Side-chain choices in a minibinder against a VRR-NUC domain protein

An exposed strand flanked by helices poses a mixed chemical problem: its backbone offers hydrogen bonds, while the surrounding side chains set oily patches right beside charges. A binder has to accommodate all of these as it displaces water. Here the site belongs to a VRR-NUC domain-containing protein from Sphingomonadaceae, and its partner is a 72-residue minibinder.

Target sequence: MTHGELVNKLLLAVTPFGLAWPNATGCAKVEGRMLRYGLPGSADILACVGGRMIGIEAKVGRDAWRPKQRAFADALTRAGGTYILARSTDGTGDDAVTATLEAIHGC

Starting binder sequence: MKVVAQYFDSKNMIKLLKEEEFETDDLDVMKAIMRSPVEIDGKIYGATGHAIELDLDDGPAYLYVFVKLIQN

Co-folded model of the target and the binder:
């Protein structure tokens, strides 16, 4: 499965338990200037479940957990949030979904 | 389940400083591990932040913990 398919599957699984949305980051050119939007390294999905801020990083197979993503995890959890690495290795994403929901409920 | 705690330098977050194994199914125990000080090479480090990666089949859960040297 693709990274985007995993993100969509995780998003649909989390939505019944709270507010969840895909997190967009990047750069745009507006009137001749480069504007950065979003926080670099921030999680693929942001959510609020039971009043707690949750970041979910989707990984397919052995996709690397990059330094800016690690920095975001550190900052989010230092602020009292929850950060979950949601890795799928079975090609369906069911493994990642089940593990993610268990981690969310354990908050 | 088998739980692997990996401790990374908060100032160089890809640098693995220590790895420990635990046996627990209790998420409260996992939270305590991620928030507790840890001894690495005779020095005490404090936890700054973390990430959790559960695996409910047969693989280990991973607790990724960022740490900083505690100064006296």
């Amino acid at each position: 499965m693709t990274h985007g398919e995993l993100v969509n599957k995780l998003l649909l699984a989390v939505t019944p338990f709270g507010l969840a949305w895909p997190n967009a980051t990047g750069c745009a050119k507006v009137e001749g200037r480069m504007l950065r939007y979003g926080l670099p390294g921030s999680a693929d999905i942001l959510a609020c479940v039971g009043g707690r801020m949750i970041g979910i990083e989707a990984k397919v197979g052995r996709d690397a957990w990059r330094p800016k993503q690690r920095a975001f995890a550190d900052a989010l959890t230092r602020a009292g949030g929850t950060y979950i690495l949601a890795r799928s290795t079975d090609g369906t994403g069911d493994d990642a979904v089940t593990a993610t929901l268990e981690a969310i409920h354990g908050c | 389940m088998k739980v692997v705690a990996q401790y990374f330098d908060s100032k160089n977050m890809i640098k693995l400083l220590k790895e420990e194994e635990f046996e627990t199914d209790d998420l409260d125990v996992m939270k305590a591990i991620m928030r507790s000080p840890v001894e690495i090479d005779g020095k005490i480090y404090g936890a700054t932040g973390h990430a959790i990666e559960l695996d409910l089949d047969d693989g280990p859960a991973y607790l990724y913990v960022f740490v900083k040297l505690i100064q006296n």

All structures and outcomes below are computed predictions, and experiments might show something different. Each trial makes one or more substitutions in the current lead, the best design so far, and is compared with it.

1. I14→K + L56→A scores above the starting design and becomes the current lead. In one binder loop, position 14 shifts from target R70 to P67. In another, the smaller alanine keeps target T98 and trades A99 and E102 for D95. Binder M13 also gains target P67, and binder F66 gains target A73. Since the substitutions come together, neither can take the credit alone.

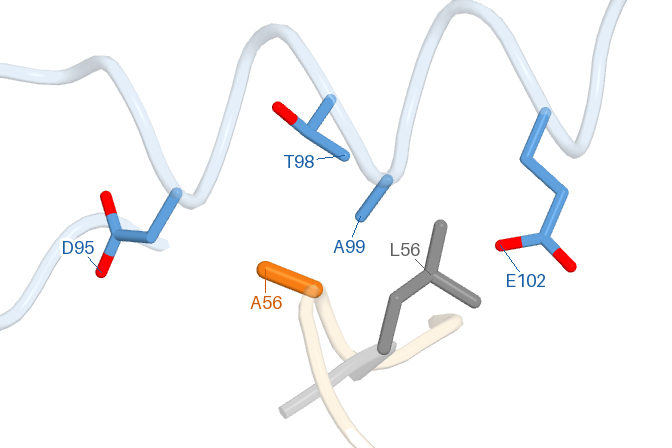
L56→A, with the old side chain in gray, the new one in orange, and target D95, T98, A99 and E102 in blue. Each close-up shows one of several predicted models, with close polar atoms joined by dashes; the discussion ignores those that don't recur across predictions.

2. H50→T + I52→V is computed to be strongly unfavorable. In the lead, these strand 4 residues make backbone hydrogen bonds, H50 to target T77 and I52 to target Y83 and L85. The variant cannot be placed reliably. Its backbone groups remain available, so side-chain fit, such as that of I52 against target I84, may be what suffers.

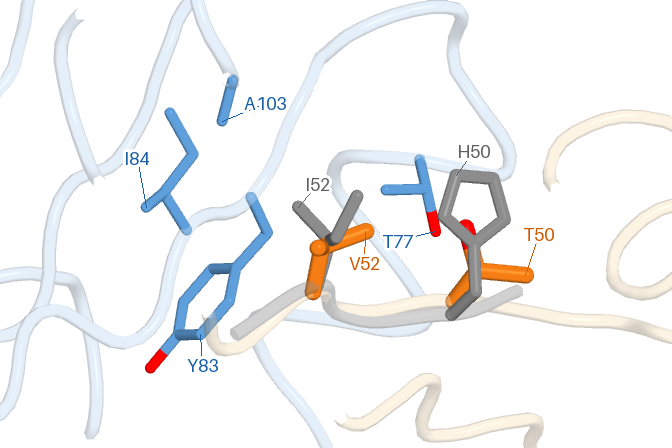
H50→T + I52→V, overlaid on the lead's pose, with target T77, Y83, I84 and A103.

3. I33→V scores about level with the current lead and is not kept. Neither residue at this helix 1 position makes steady contact with the target, and the binder seems to tolerate the loss of a carbon here.

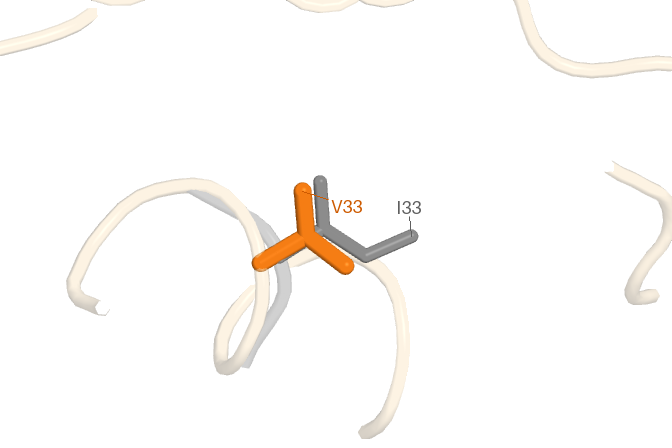
I33→V, with no target residue near enough to draw.

4. D57→K is predicted to boost binding and is carried forward. This loop position has no lasting contact before or after, so contacts do not explain the gain. Reversing the charge might suit the acidic target surface beside the loop, which includes D95 and E102.

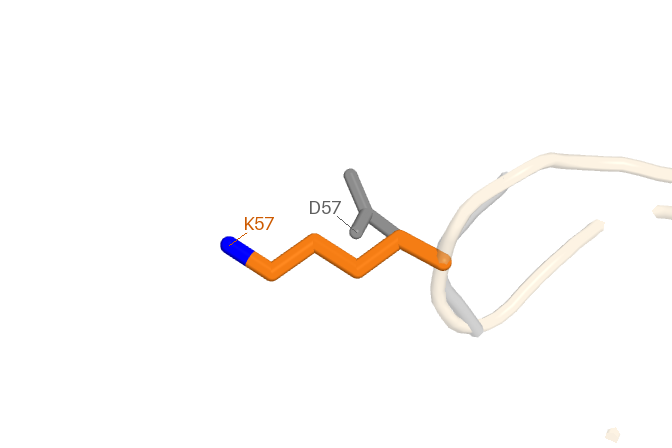
D57→K, with no target residue within drawing range.

5. K31→H scores below the current lead. From helix 1, lysine hydrogen-bonds to the backbone of target G106, whereas histidine only grazes that residue, probably for lack of reach. Elsewhere, binder F8, M13 and F66 lose their packing against target R70, P67 and A73, respectively.

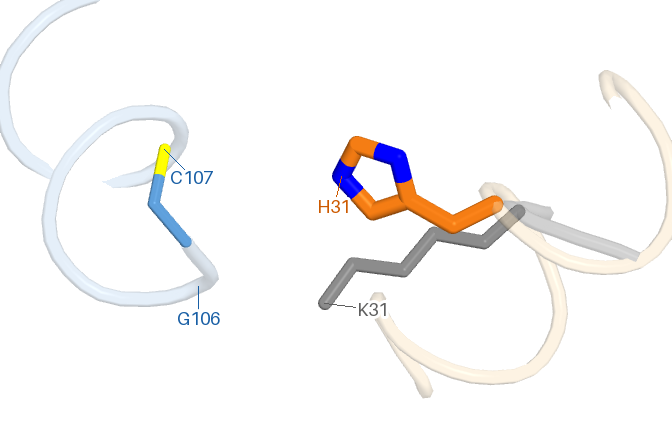
K31→H beside target G106 and C107.

6. E53→D + A56→K is far less likely to bind, by the model. In the lead, E53 on strand 4 lies against target L85 and forms a salt bridge with R87, while the loop alanine meets target D95 and T98. No dependable arrangement emerges for the variant. Aspartate may be too short for the bridge, or lysine may crowd the loop.

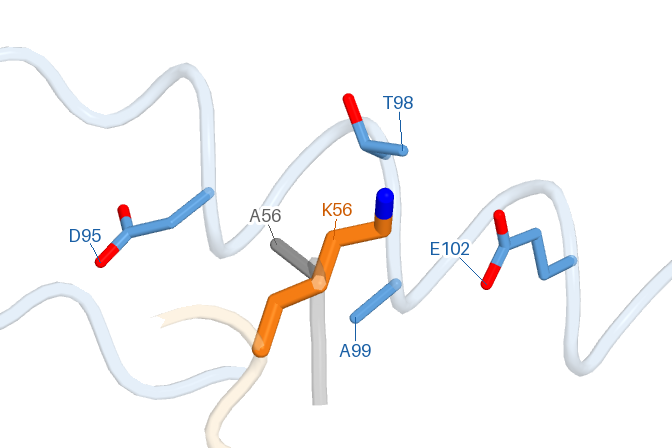
A56→K near target D95, T98, A99 and E102.

7. L54→I is far inferior by the score. Both isomers rest against target E102 and A103, so the contacts leave the drop unexplained. Isoleucine branches closer to the backbone, which could strain this binder loop even though its hydrophobic character is preserved.

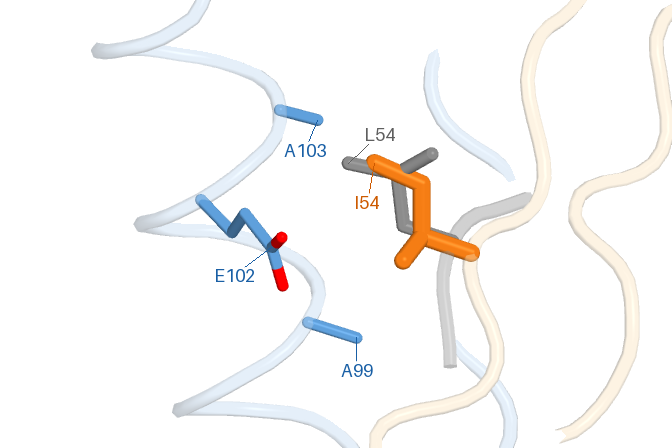
L54→I against target A99, E102 and A103.

8. F66→R is predicted to diminish binding sharply. The phenyl ring on strand 5 nestles among target W65, R70, A73 and D74, and with arginine the binder's placement becomes uncertain. A flexible, charged side chain probably replaces that flat nonpolar surface poorly, even with an aspartate nearby.

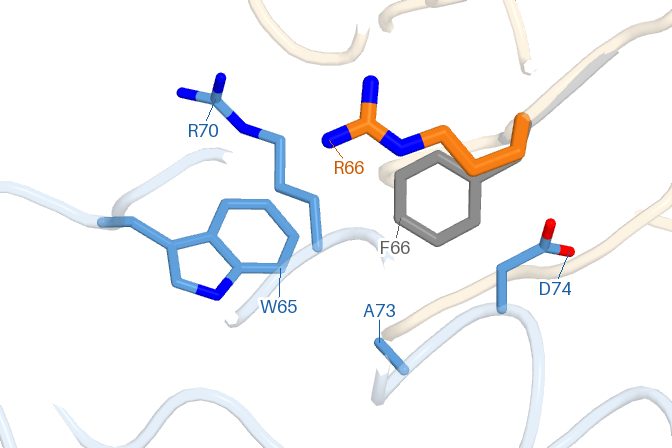
F66→R, overlaid on the lead's pose, with target W65, R70, A73 and D74.

9. T48→H scores far below the current lead. Threonine on strand 4 hydrogen-bonds to target D74 and leans on R78, while histidine bonds to and packs against both. However, binder F8, M13 and F66 lose contact with target R70, P67 and A73, respectively. The larger ring may improve its local contacts at the expense of the wider fit.

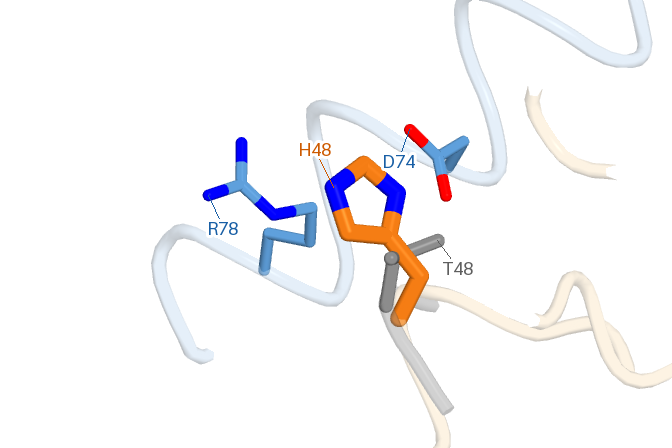
T48→H with target D74 and R78.

10. F66→Y is computed to be highly unfavorable. Tyrosine adds only a hydroxyl to the ring that meets target W65, R70, A73 and D74, yet no convincing complex results. The site may lack room for that group, or a partner to compensate for burying it.

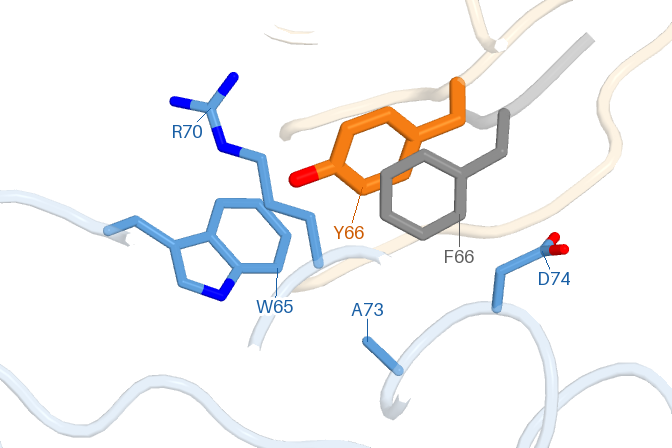
F66→Y among target W65, R70, A73 and D74.

11. T48→R + I52→H is much less likely to bind, by the model. The lead's T48 bonds to target D74, and its I52 pairs with the target strand while covering I84. The variant has no trustworthy binding geometry. Bulk at 48, polarity at 52, or both could disturb strand 4.

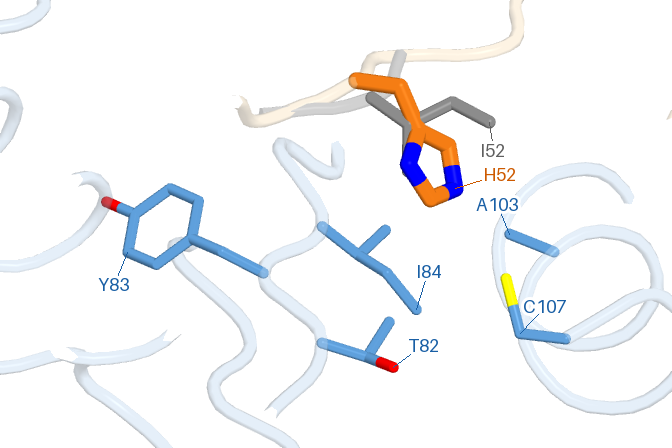
I52→H, overlaid on the lead's pose, near target Y83, I84, A103 and C107.

12. L27→S leaves predicted binding about unchanged, and the lead keeps leucine. On helix 1, leucine rests on target G106, which serine only brushes, and binder I52 also loses its packing against target I84. A large side chain at 27 appears dispensable.

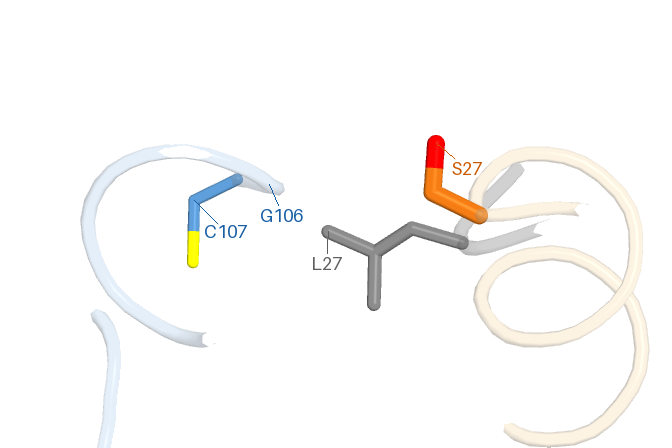
L27→S beside target G106 and C107.

13. L27→A + L54→V is greatly inferior by the score. The lead's L27 meets target G106 and its L54 meets target E102 and A103, but the variant finds no clear placement. Given the tolerance for serine at 27 and the cost of isoleucine at 54, the similarly branched valine is the likelier cause, though it is not tested alone.

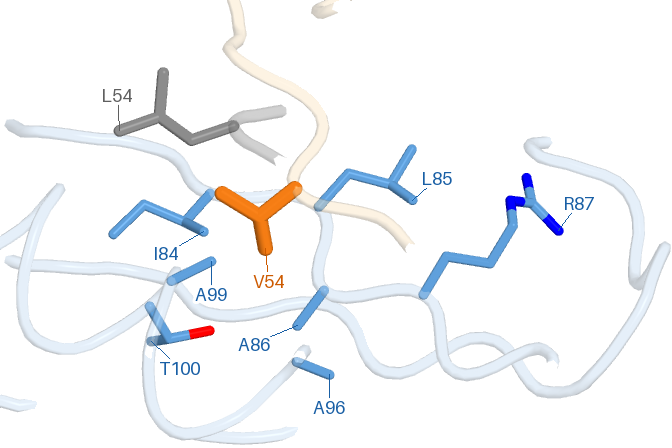
L54→V with target residues including I84, L85, R87 and A99.

14. D55→N scores on a par with the current lead and is not adopted. The loop aspartate has only glancing contact with target A99 and E102, and asparagine just skims A99. Removing the charge in this way brings no evident benefit.

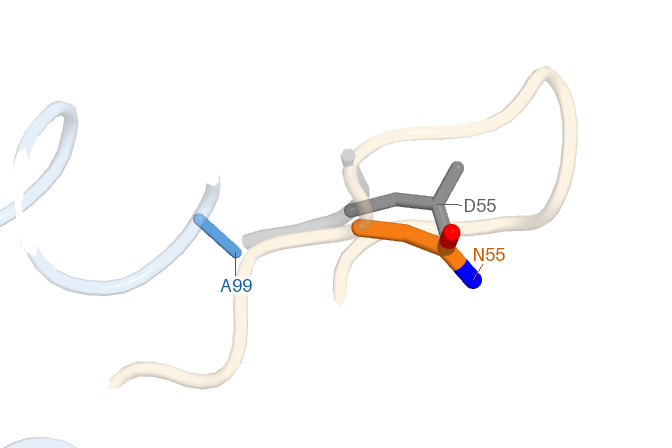
D55→N near target A99.

15. K14→Y + L54→R is predicted to diminish binding greatly. In the lead, K14 touches target P67 and L54 lies on target E102 and A103, while the variant's position is unresolved. Putting a charge into leucine's packing site is a plausible cause, but tyrosine may contribute too.

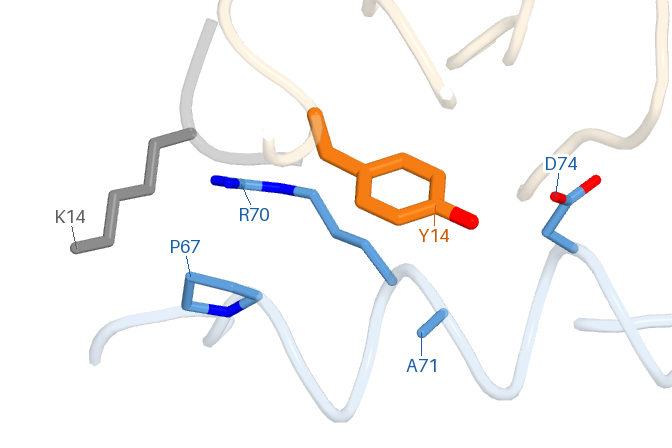
K14→Y, overlaid on the lead's pose, with target P67, R70, A71 and D74.

16. D55→S is computed to be favorable and joins the current lead. Serine grazes target A99 and E102 just as aspartate does, so contacts offer no explanation. Since neutral asparagine makes little difference, serine's small size or its effect on loop shape may matter more than charge removal alone.

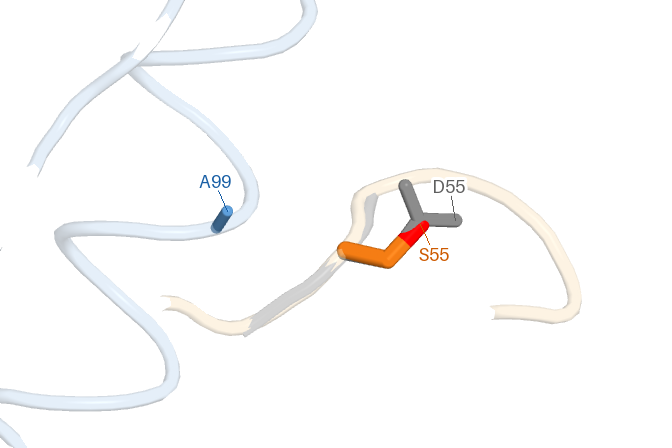
D55→S near target A99.

17. F66→N scores far below the current lead. Asparagine hydrogen-bonds to target D74 and the backbone of R70, but gives up the ring's packing against W65, R70 and A73. Binder E53 gains packing with target R87, while binder M13, T48 and H50 lose theirs with target D74, R78 and T77, respectively. The new polar bonds apparently cannot repay the lost fit.

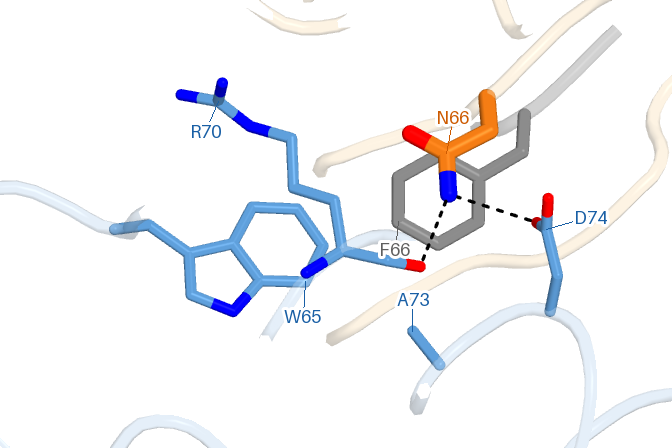
F66→N among target W65, R70, A73 and D74.

18. G49→R makes the design far less likely to bind, by the model. Glycine on strand 4 hydrogen-bonds through its backbone to target D74, and the arginine variant cannot be seated with any certainty. Although its charge could complement the aspartate, a side chain here probably obstructs the backbone's close approach.

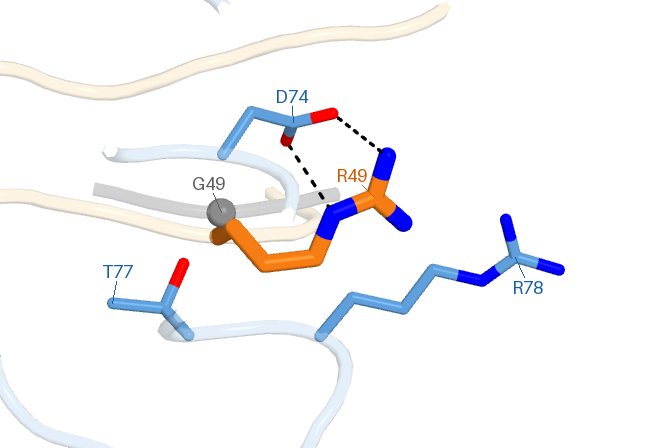
G49→R with target D74, T77 and R78.

19. G49→M + E53→D is computed to be very unfavorable. The lead uses these positions for the backbone bond to target D74 and the salt bridge to target R87, and the variant yields no reliable complex. Crowding at 49 and shortened reach at 53 both fit earlier trials, but their effects cannot be separated.

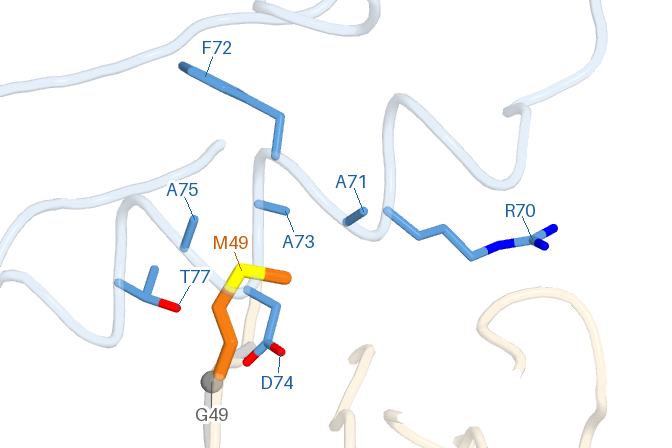
G49→M, overlaid on the lead's pose, near target R70, A73, D74 and T77.

The best design overall carries I14→K + D55→S + L56→A + D57→K. It scores far above the start, and its interface is predicted with confidence.

Final binder sequence: MKVVAQYFDSKNMKKLLKEEEFETDDLDVMKAIMRSPVEIDGKIYGATGHAIELSAKDGPAYLYVFVKLIQN

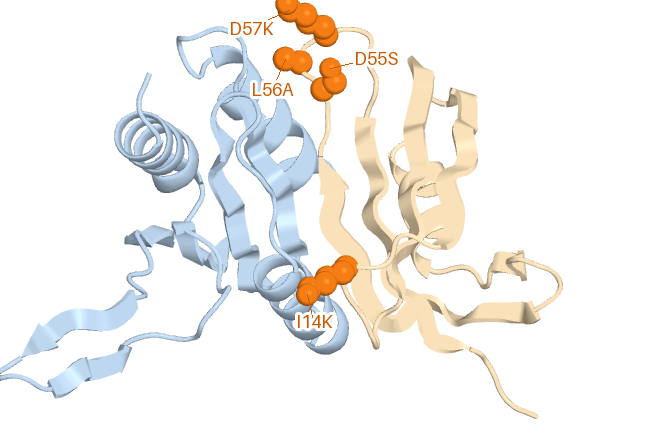
The final complex, with the target in pale blue, the binder in pale orange, and side chains that differ from the start as orange spheres.

The predictions favor a binder whose strand 4 lies close along the target. Binder I52 pairs with the backbone of target Y83 and L85, and binder H50 bonds to target T77. A compact, polar T48 and a bare G49 engage target D74, while the long acidic side chain of E53 reaches target R87. Around this strand, the model prefers phenylalanine at 66 against target W65 and A73, leucine at 54 against target E102 and A103, and lysine at 31 for the backbone of target G106. Binder M13 also packs around target R70, though no substitution tests it.

The predicted gains lie in the binder's loops: serine at 55, lysine at 57, and lysine at 14 together with alanine at 56. Positions 27 and 33 tolerate the smaller residues tried singly there. The predictions argue against added bulk at 48 or 49, branching near the backbone at 54, and polar or charged replacements at 66, even when a substitution offers new hydrogen bonds.